# Nanobody substitutions against a MazG domain

The target was the NTP pyrophosphohydrolase MazG putative catalytic core domain-containing protein from Caudoviricetes.

Target sequence: MDLNKFAKRAFSNALKRKKITDTSNLGVQGAEALKGLMSEVEEFHKANPCEPSEHLPQYSEEVEELADIAITAFTELYRRGVDIEKVLHEKMKFNEQRT

Starting nanobody, numbered sequentially: DVQLVESGGGLVQAGGSLRLSCAASGFTFNDYFMYWGRQAPGKGREWVSGILPGSGFAAYASSVKGRFTISRDNAKNTLYLQMNNLKPEDTALYYCVKFNDPDDEGVKTAEDRLYWGQGTQVTVSS

Folding the sequences together gives this model.
């Protein structure tokens, strides 16, 4: 899976669903990212790990909400114009060196 | 009509505390994500803390985490920011901000997603 291509797909869907706007206004982007991530983390907090997801019943509610958090994060990385595989690799390299 | 009226700002010495209030009217306060933003002299606007409707789940900018506490009183339609251990770099005009839904009346551009109050000045002397 190409993570940059996946993130573009996530961004396009977020625009279509009106979760975010297509804007270069950093204040609006920040508010949309903040609200979006907070909403998905709250849903994860409420999720029952023992209940099947209503929409994806082969997975738990908890797994679905973790997927939603990831999709939201990729949307925000994409709209900031970064090479996602590169930034994730470099962040992991840095994290592995922490004492 | 939507109104956000901030109060509680002022001059305080470093290490001191202030509590900001934002009286909201003209919308169903309980349904909306609300946040505090600020603008320091010569700088752009930045978010400080946000709070989800209902549960009160909150997040903070790293620069204020552990010192500031956002809260809401849905019965009084009021948003609060408790600011402790204030630092000179916290000096700014503090804004109450309503995050509009994209389907709300009058929301046509990205800038319309945010409704800003007039702000209340916080000045922290060293």
């Amino acid at each position: 899976m190409d993570l940059n291509k996946f993130a573009k797909r996530a961004f396009s869907n977020a625009l279509k669903r009106k979760k975010i706007t297509d804007t270069s206004n950093l204040g609006v982007q920040g508010a949309e990212a903040l609200k979006g991530l907070m909403s998905e983390v709250e849903e994860f907090h409420k999720a029952n790990p023992c209940e099947p997801s209503e929409h994806l019943p082969q997975y738990s509610e908890e797994v679905e909400e973790l997927a939603d958090i990831a999709i939201t994060a990729f949307t925000e990385l994409y709209r900031r114009g970064v090479d996602i595989e590169k930034v994730l690799h470099e962040k992991m390299k840095f994290n592995e060196q922490r004492t | 009509d939507v109104q956000l009226v901030e109060s509680g700002g002022g001059l305080v010495q470093a290490g001191g505390s202030l509590r900001l209030s934002c009286a909201a009217s003209g919308f169903t306060f309980n349904d909306y994500f609300m946040y505090w933003g600020r603008q320091a002299p010569g700088k752009g606007r930045e978010w400080v803390s946000g709070i989800l409707p209902g549960s009160g789940f909150a997040a903070y900018a790293s620069s204020v985490k552990g010192r500031f506490t956002i809260s809401r009183d849905n019965a009084k339609n009021t948003l609060y920011l408790q600011m402790n251990n204030l630092k000179p770099e916290d000096t700014a005009l503090y804004y109450c901000v309503k995050f509009n839904d994209p389907d709300d009346e009058g929301v046509k551009t990205a800038e319309d997603r945010l409704y800003w109050g007039q702000g209340t000045q916080v000045t922290v002397s060293s």

All structures and outcomes here come from computation, not from measurements of binding.

## The CDR1 and CDR3 contacts

Step 1 made F33R and P102S in the starting nanobody, which served as the template until a better design replaced it. The binder's F33 had packed against target L34, K35 and M38, and P102 against target K18. The predictions gave reason to expect much weaker binding. No reliable pose emerged. Arginine plausibly suited this largely nonpolar patch poorly, though P102S may have contributed.

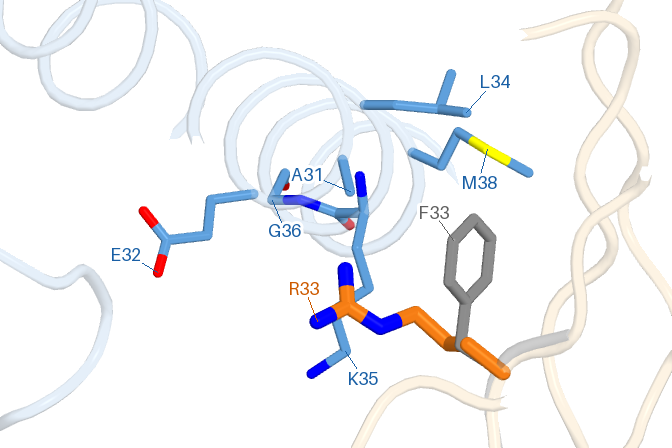
F33R overlaid on the earlier design's pose near target L34, K35 and M38, with the old side chain gray, the new one orange and target residues blue. Dashes in these pictures mark polar contacts in a single prediction; a bond that most other predictions lack is treated as absent in the text.

Step 2 combined F33V, at the same ring, with G50L, where the glycine only grazed target M38. Against the template, the variant lost heavily on predicted affinity. Its placement was uncertain. Valine may have been too short to cover the patch, or leucine too large for the glycine's space.

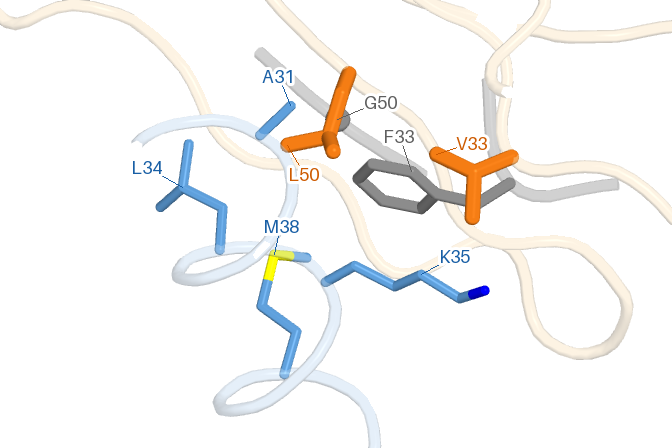
F33V and G50L near target A31, L34, K35 and M38.

Step 3 introduced F99W and L114E. In the template, F99 lay against target A31, E32 and K35, and L114 against target V28 and A31. Judged against the template, the pair conferred diminished predicted binding. The complex could not be modelled confidently. A larger ring might have crowded the helix, while glutamate brought charge to a nonpolar contact.

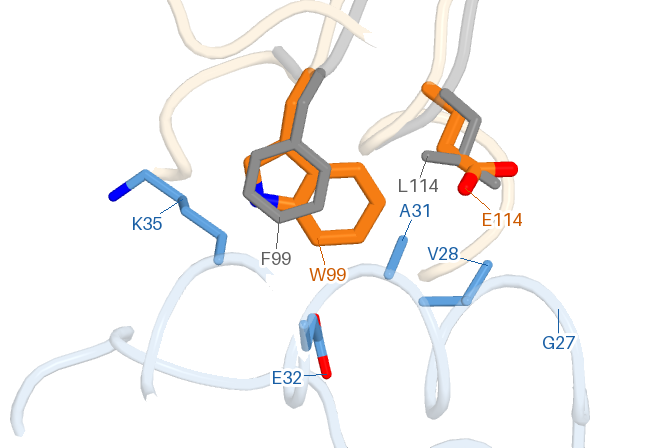
F99W and L114E near target V28, A31, E32 and K35.

Step 4 tested R113Y alone. The arginine formed a salt bridge with target E32 and rested on target T21 and V28. With tyrosine, the binder likely ranked far below the template. No dependable pose remained. Tyrosine can pack but carries no positive charge, so losing the salt bridge was a probable cause.

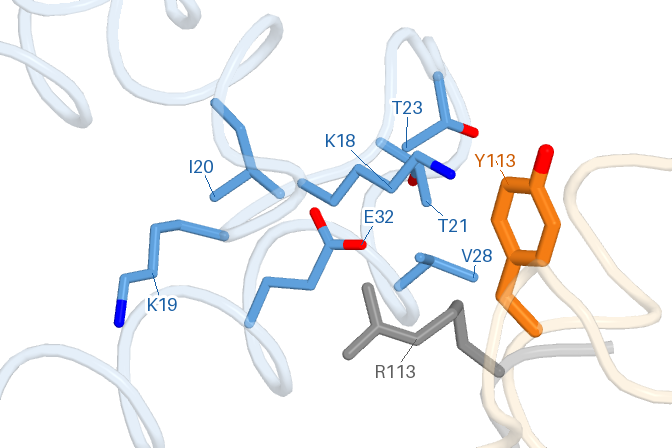
R113Y near target T21, V28 and E32.

## CDR2 and the surface around target M38

Step 5 made F57P, replacing a ring that covered target M38, V41 and E42. There was reason to expect weaker binding. The model did not settle on a pose. Proline offers less surface and restricts the backbone, and either effect could have disturbed this contact.

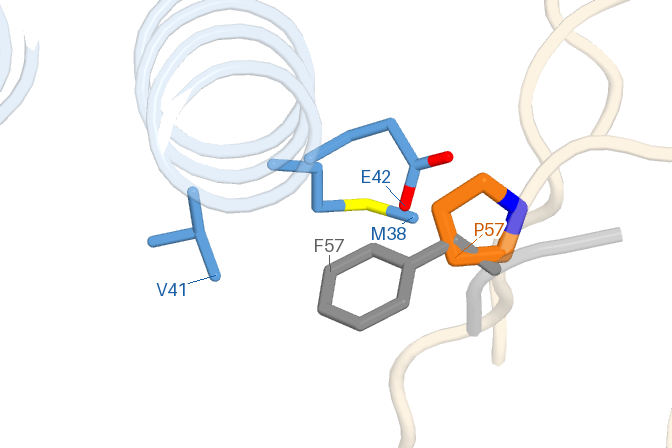
F57P near target M38, V41 and E42.

Step 6 made L52D, where the leucine packed against target M38 and E42. The variant lost to the template by a wide margin on predicted affinity. Its binding geometry was unresolved. Aspartate probably gave up nonpolar contact with the methionine while placing a negative charge beside the glutamate.

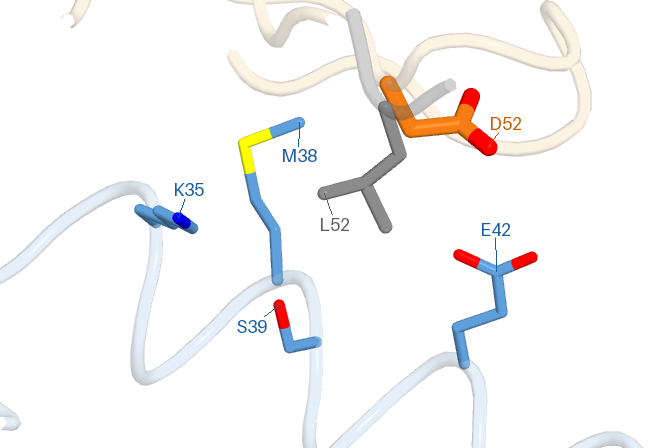
L52D near target M38 and E42.

Step 7 paired G50S, at the glancing contact with target M38, with F57G, at the ring over target M38, V41 and E42. Together they conferred sharply diminished binding in the prediction. No convincing pose was found. Removing the ring entirely could explain this, although the serine's effect was not separated.

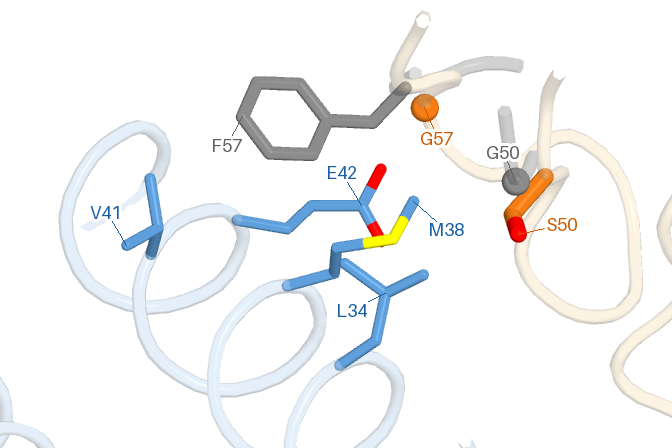
G50S and F57G near target L34, M38, V41 and E42.

Step 8 combined S55H and F99K. The binder's S55 was hydrogen-bonded to target E42, and F99 contacted target A31, E32 and K35. With both substitutions, the binder likely ranked well below the template. It could not be placed reliably. Histidine may not have reproduced serine's short hydrogen-bonding reach, and lysine may have been repelled by target K35 despite the neighboring glutamate.

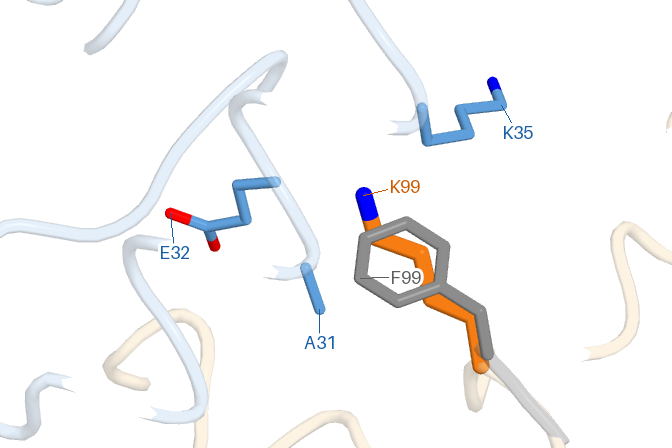
F99K overlaid on the earlier design's pose near target A31, E32 and K35.

## The loops in and around the contact surface

Step 9 made F29L, at a CDR1 residue with no consistent target contact. There was reason to expect stronger binding, and this variant became the template. Leucine made no consistent contact either, so the contacts did not explain the gain. An indirect effect on the shape of CDR1 was one possibility.

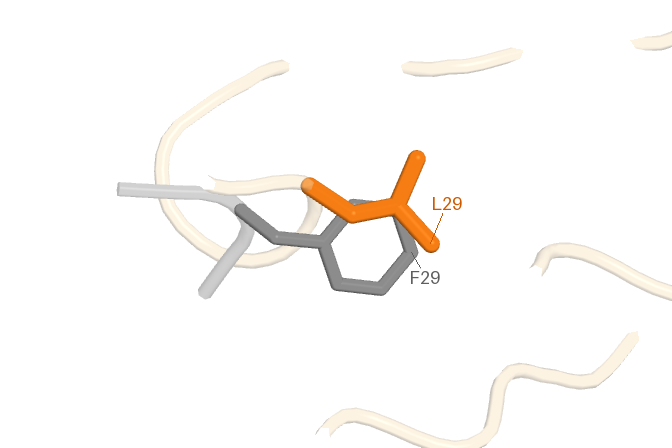
F29L, with no target residue close enough to draw.

Step 10 introduced G50F and F57M. In the new template, G50 still just brushed target M38, while F57 packed against target V41 and E42. The variant lost badly on predicted affinity. No trustworthy pose resulted. A ring at position 50 may have lacked room, and flexible methionine may have been a poor replacement for the flat ring at 57.

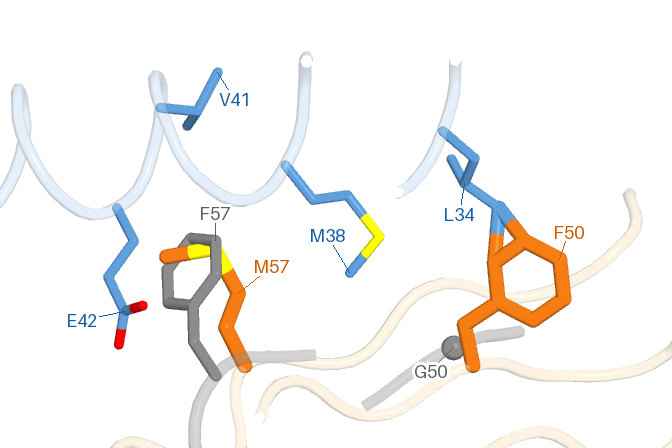
G50F and F57M near target L34, M38, V41 and E42.

Step 11 combined I51L and L52F. The binder's I51 had marginal contact with target M38, whereas L52 sat against target M38 and E42. Judged against the template, the pair conferred greatly diminished predicted binding. The pose was uncertain. Both substitutions kept nonpolar character, which suggested a problem of shape, perhaps the bulkier ring at 52.

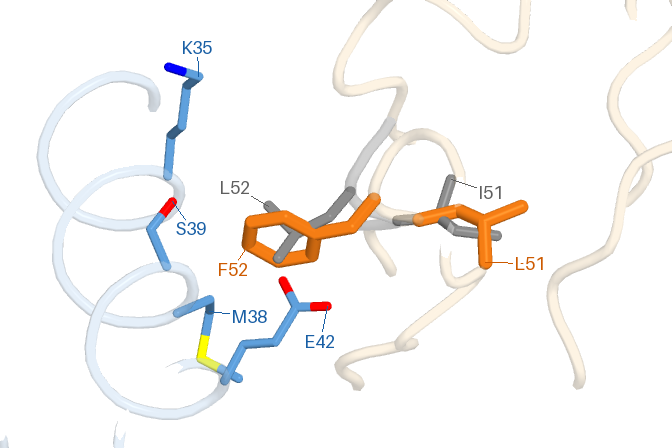
I51L and L52F near target K35, M38, S39 and E42.

Step 12 made G54K and E105P, at two positions without lasting target contacts. With these, the binder likely ranked alongside the template, which was retained. Neither new residue engaged the target, although the binder's P102 picked up packing against target K18. These positions seemed to tolerate change because they lay outside the contact surface.

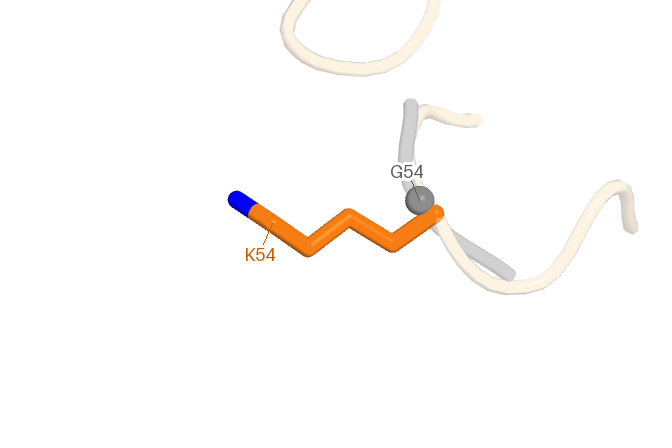
G54K, with no target residue close enough to draw.

Step 13 paired F99L with D103G. The binder's F99 touched target A31, E32 and K35, and D103 formed a salt bridge with target K18. There was reason to expect stronger binding, and both substitutions entered the template. L99 kept all three contacts, while G103 had no steady partner. The binder's R113 exchanged packing on target T21 for a hydrogen bond and gained packing on target E32, and A110 lost contact with target V28. A smaller side chain or a more flexible loop may have let CDR3 settle better. Neither substitution could be credited alone, but the K18 salt bridge appeared dispensable.

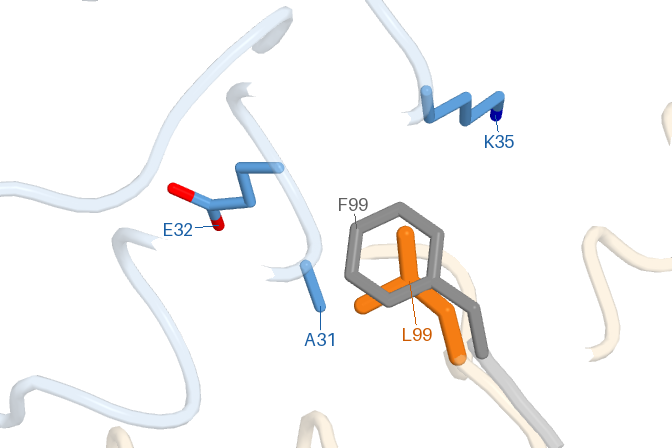
F99L near target A31, E32 and K35.

## The binder face along the target helix

Step 14 made F33Y and L99H. The binder's F33 lay on target L34, K35 and M38, and L99 on target A31, E32 and K35. Against the template, the variant lost heavily on predicted affinity. No clear pose emerged. Both substitutions added polar atoms to packing positions, where burial without a hydrogen-bond partner could have been costly.

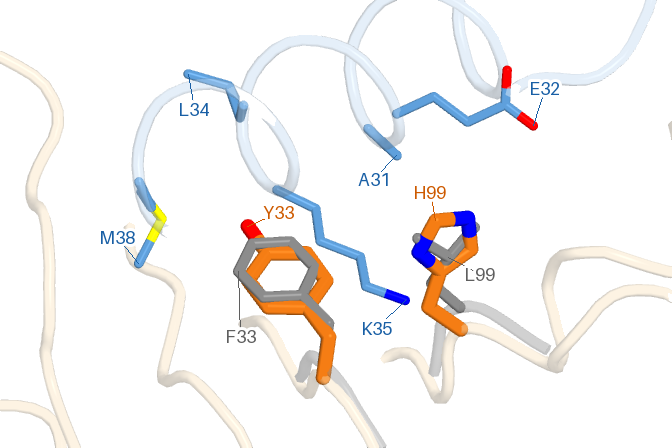
F33Y and L99H near target A31, E32, L34, K35 and M38.

Step 15 combined I51L, at the marginal contact with target M38, and F57Y, at the ring against target V41 and E42. The pair conferred essentially no change in predicted binding and was not carried forward. Both positions kept their contacts, probably because tyrosine preserved the aromatic face. The tolerance of I51L here pointed to L52F as the likelier cause of the loss in step 11.

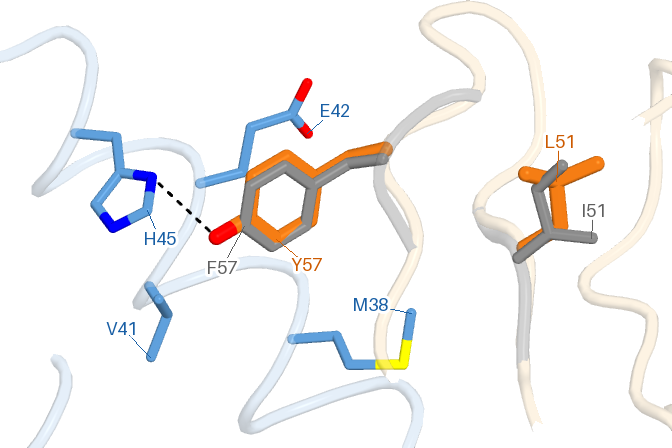
I51L and F57Y near target M38, V41 and E42.

Step 16 introduced Y35I and A58V. The binder's Y35 packed against target A31, and A58 only skimmed target M38. With both, the binder likely ranked above the template, and it became the new one. I35 and V58 retained those contacts. The binder's framework residue W47 left target L34, packed against target G27 and G30, and hydrogen-bonded to the G27 backbone, while L99 lost contact with target E32. The smaller residue at 35 may have let W47 approach the helix where glycines leave the backbone exposed, though A58V could also have contributed.

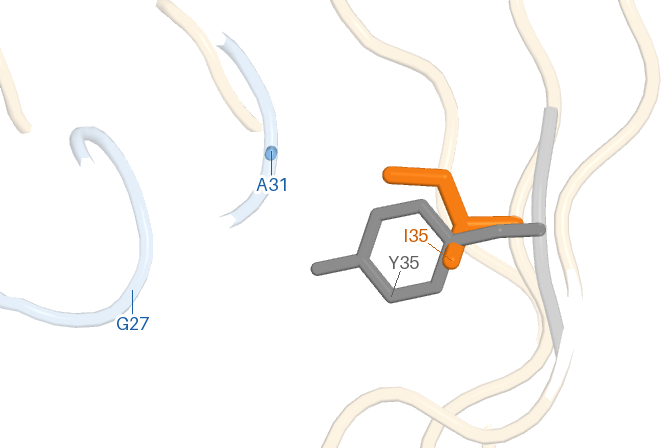
Y35I near target G27 and A31.

Step 17 combined F33W with R113Y. The binder's F33 covered target L34, K35 and M38. R113 hydrogen-bonded to target T21, packed against target V28 and E32, and formed a salt bridge with the latter. There was reason to expect much weaker binding, so the template stayed. No reliable pose was obtained. R113Y alone had caused a large predicted loss in step 4, so this result said little about tryptophan at 33.

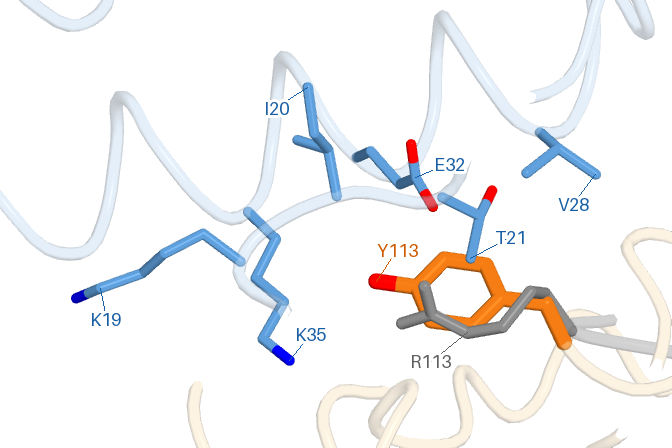
R113Y near target T21, V28 and E32.

## What this target wants from a binder

The best design came from step 16 and carried F29L, Y35I, A58V, F99L and D103G. Its predicted binding was far better than that of the starting nanobody, with moderate confidence in the modelled interface.

Final sequence: DVQLVESGGGLVQAGGSLRLSCAASGFTLNDYFMIWGRQAPGKGREWVSGILPGSGFVAYASSVKGRFTISRDNAKNTLYLQMNNLKPEDTALYYCVKLNDPGDEGVKTAEDRLYWGQGTQVTVSS

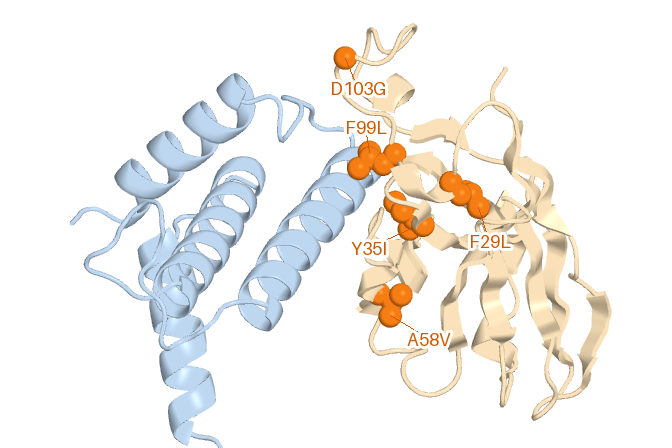
The final complex, with the target pale blue, the binder pale orange and side chains that differ from the start shown as orange spheres.

The predictions favored nonpolar coverage of the target helix from G27 to E42. On the binder, that meant phenylalanine at 33 over target L34, K35 and M38, leucine at 52 against target M38 and E42, and phenylalanine or tyrosine at 57 against target V41 and E42. The binder's I35 and L99 met target A31, L114 covered target G27 and V28, and W47 lay over the target's glycines.

Among polar contacts, the strongest support was for the binder's R113, paired with target E32 and T21. The best design also had hydrogen bonds from its S55 to target E42, E111 to target N25, and W47 to the target G27 backbone.

The predictions argued most directly against aspartate at binder position 52, proline at 57 and tyrosine at 113. Replacing F33, enlarging G50, or putting a bulky or polar residue at 99 also accompanied losses, but only in paired substitutions, so these were weaker warnings.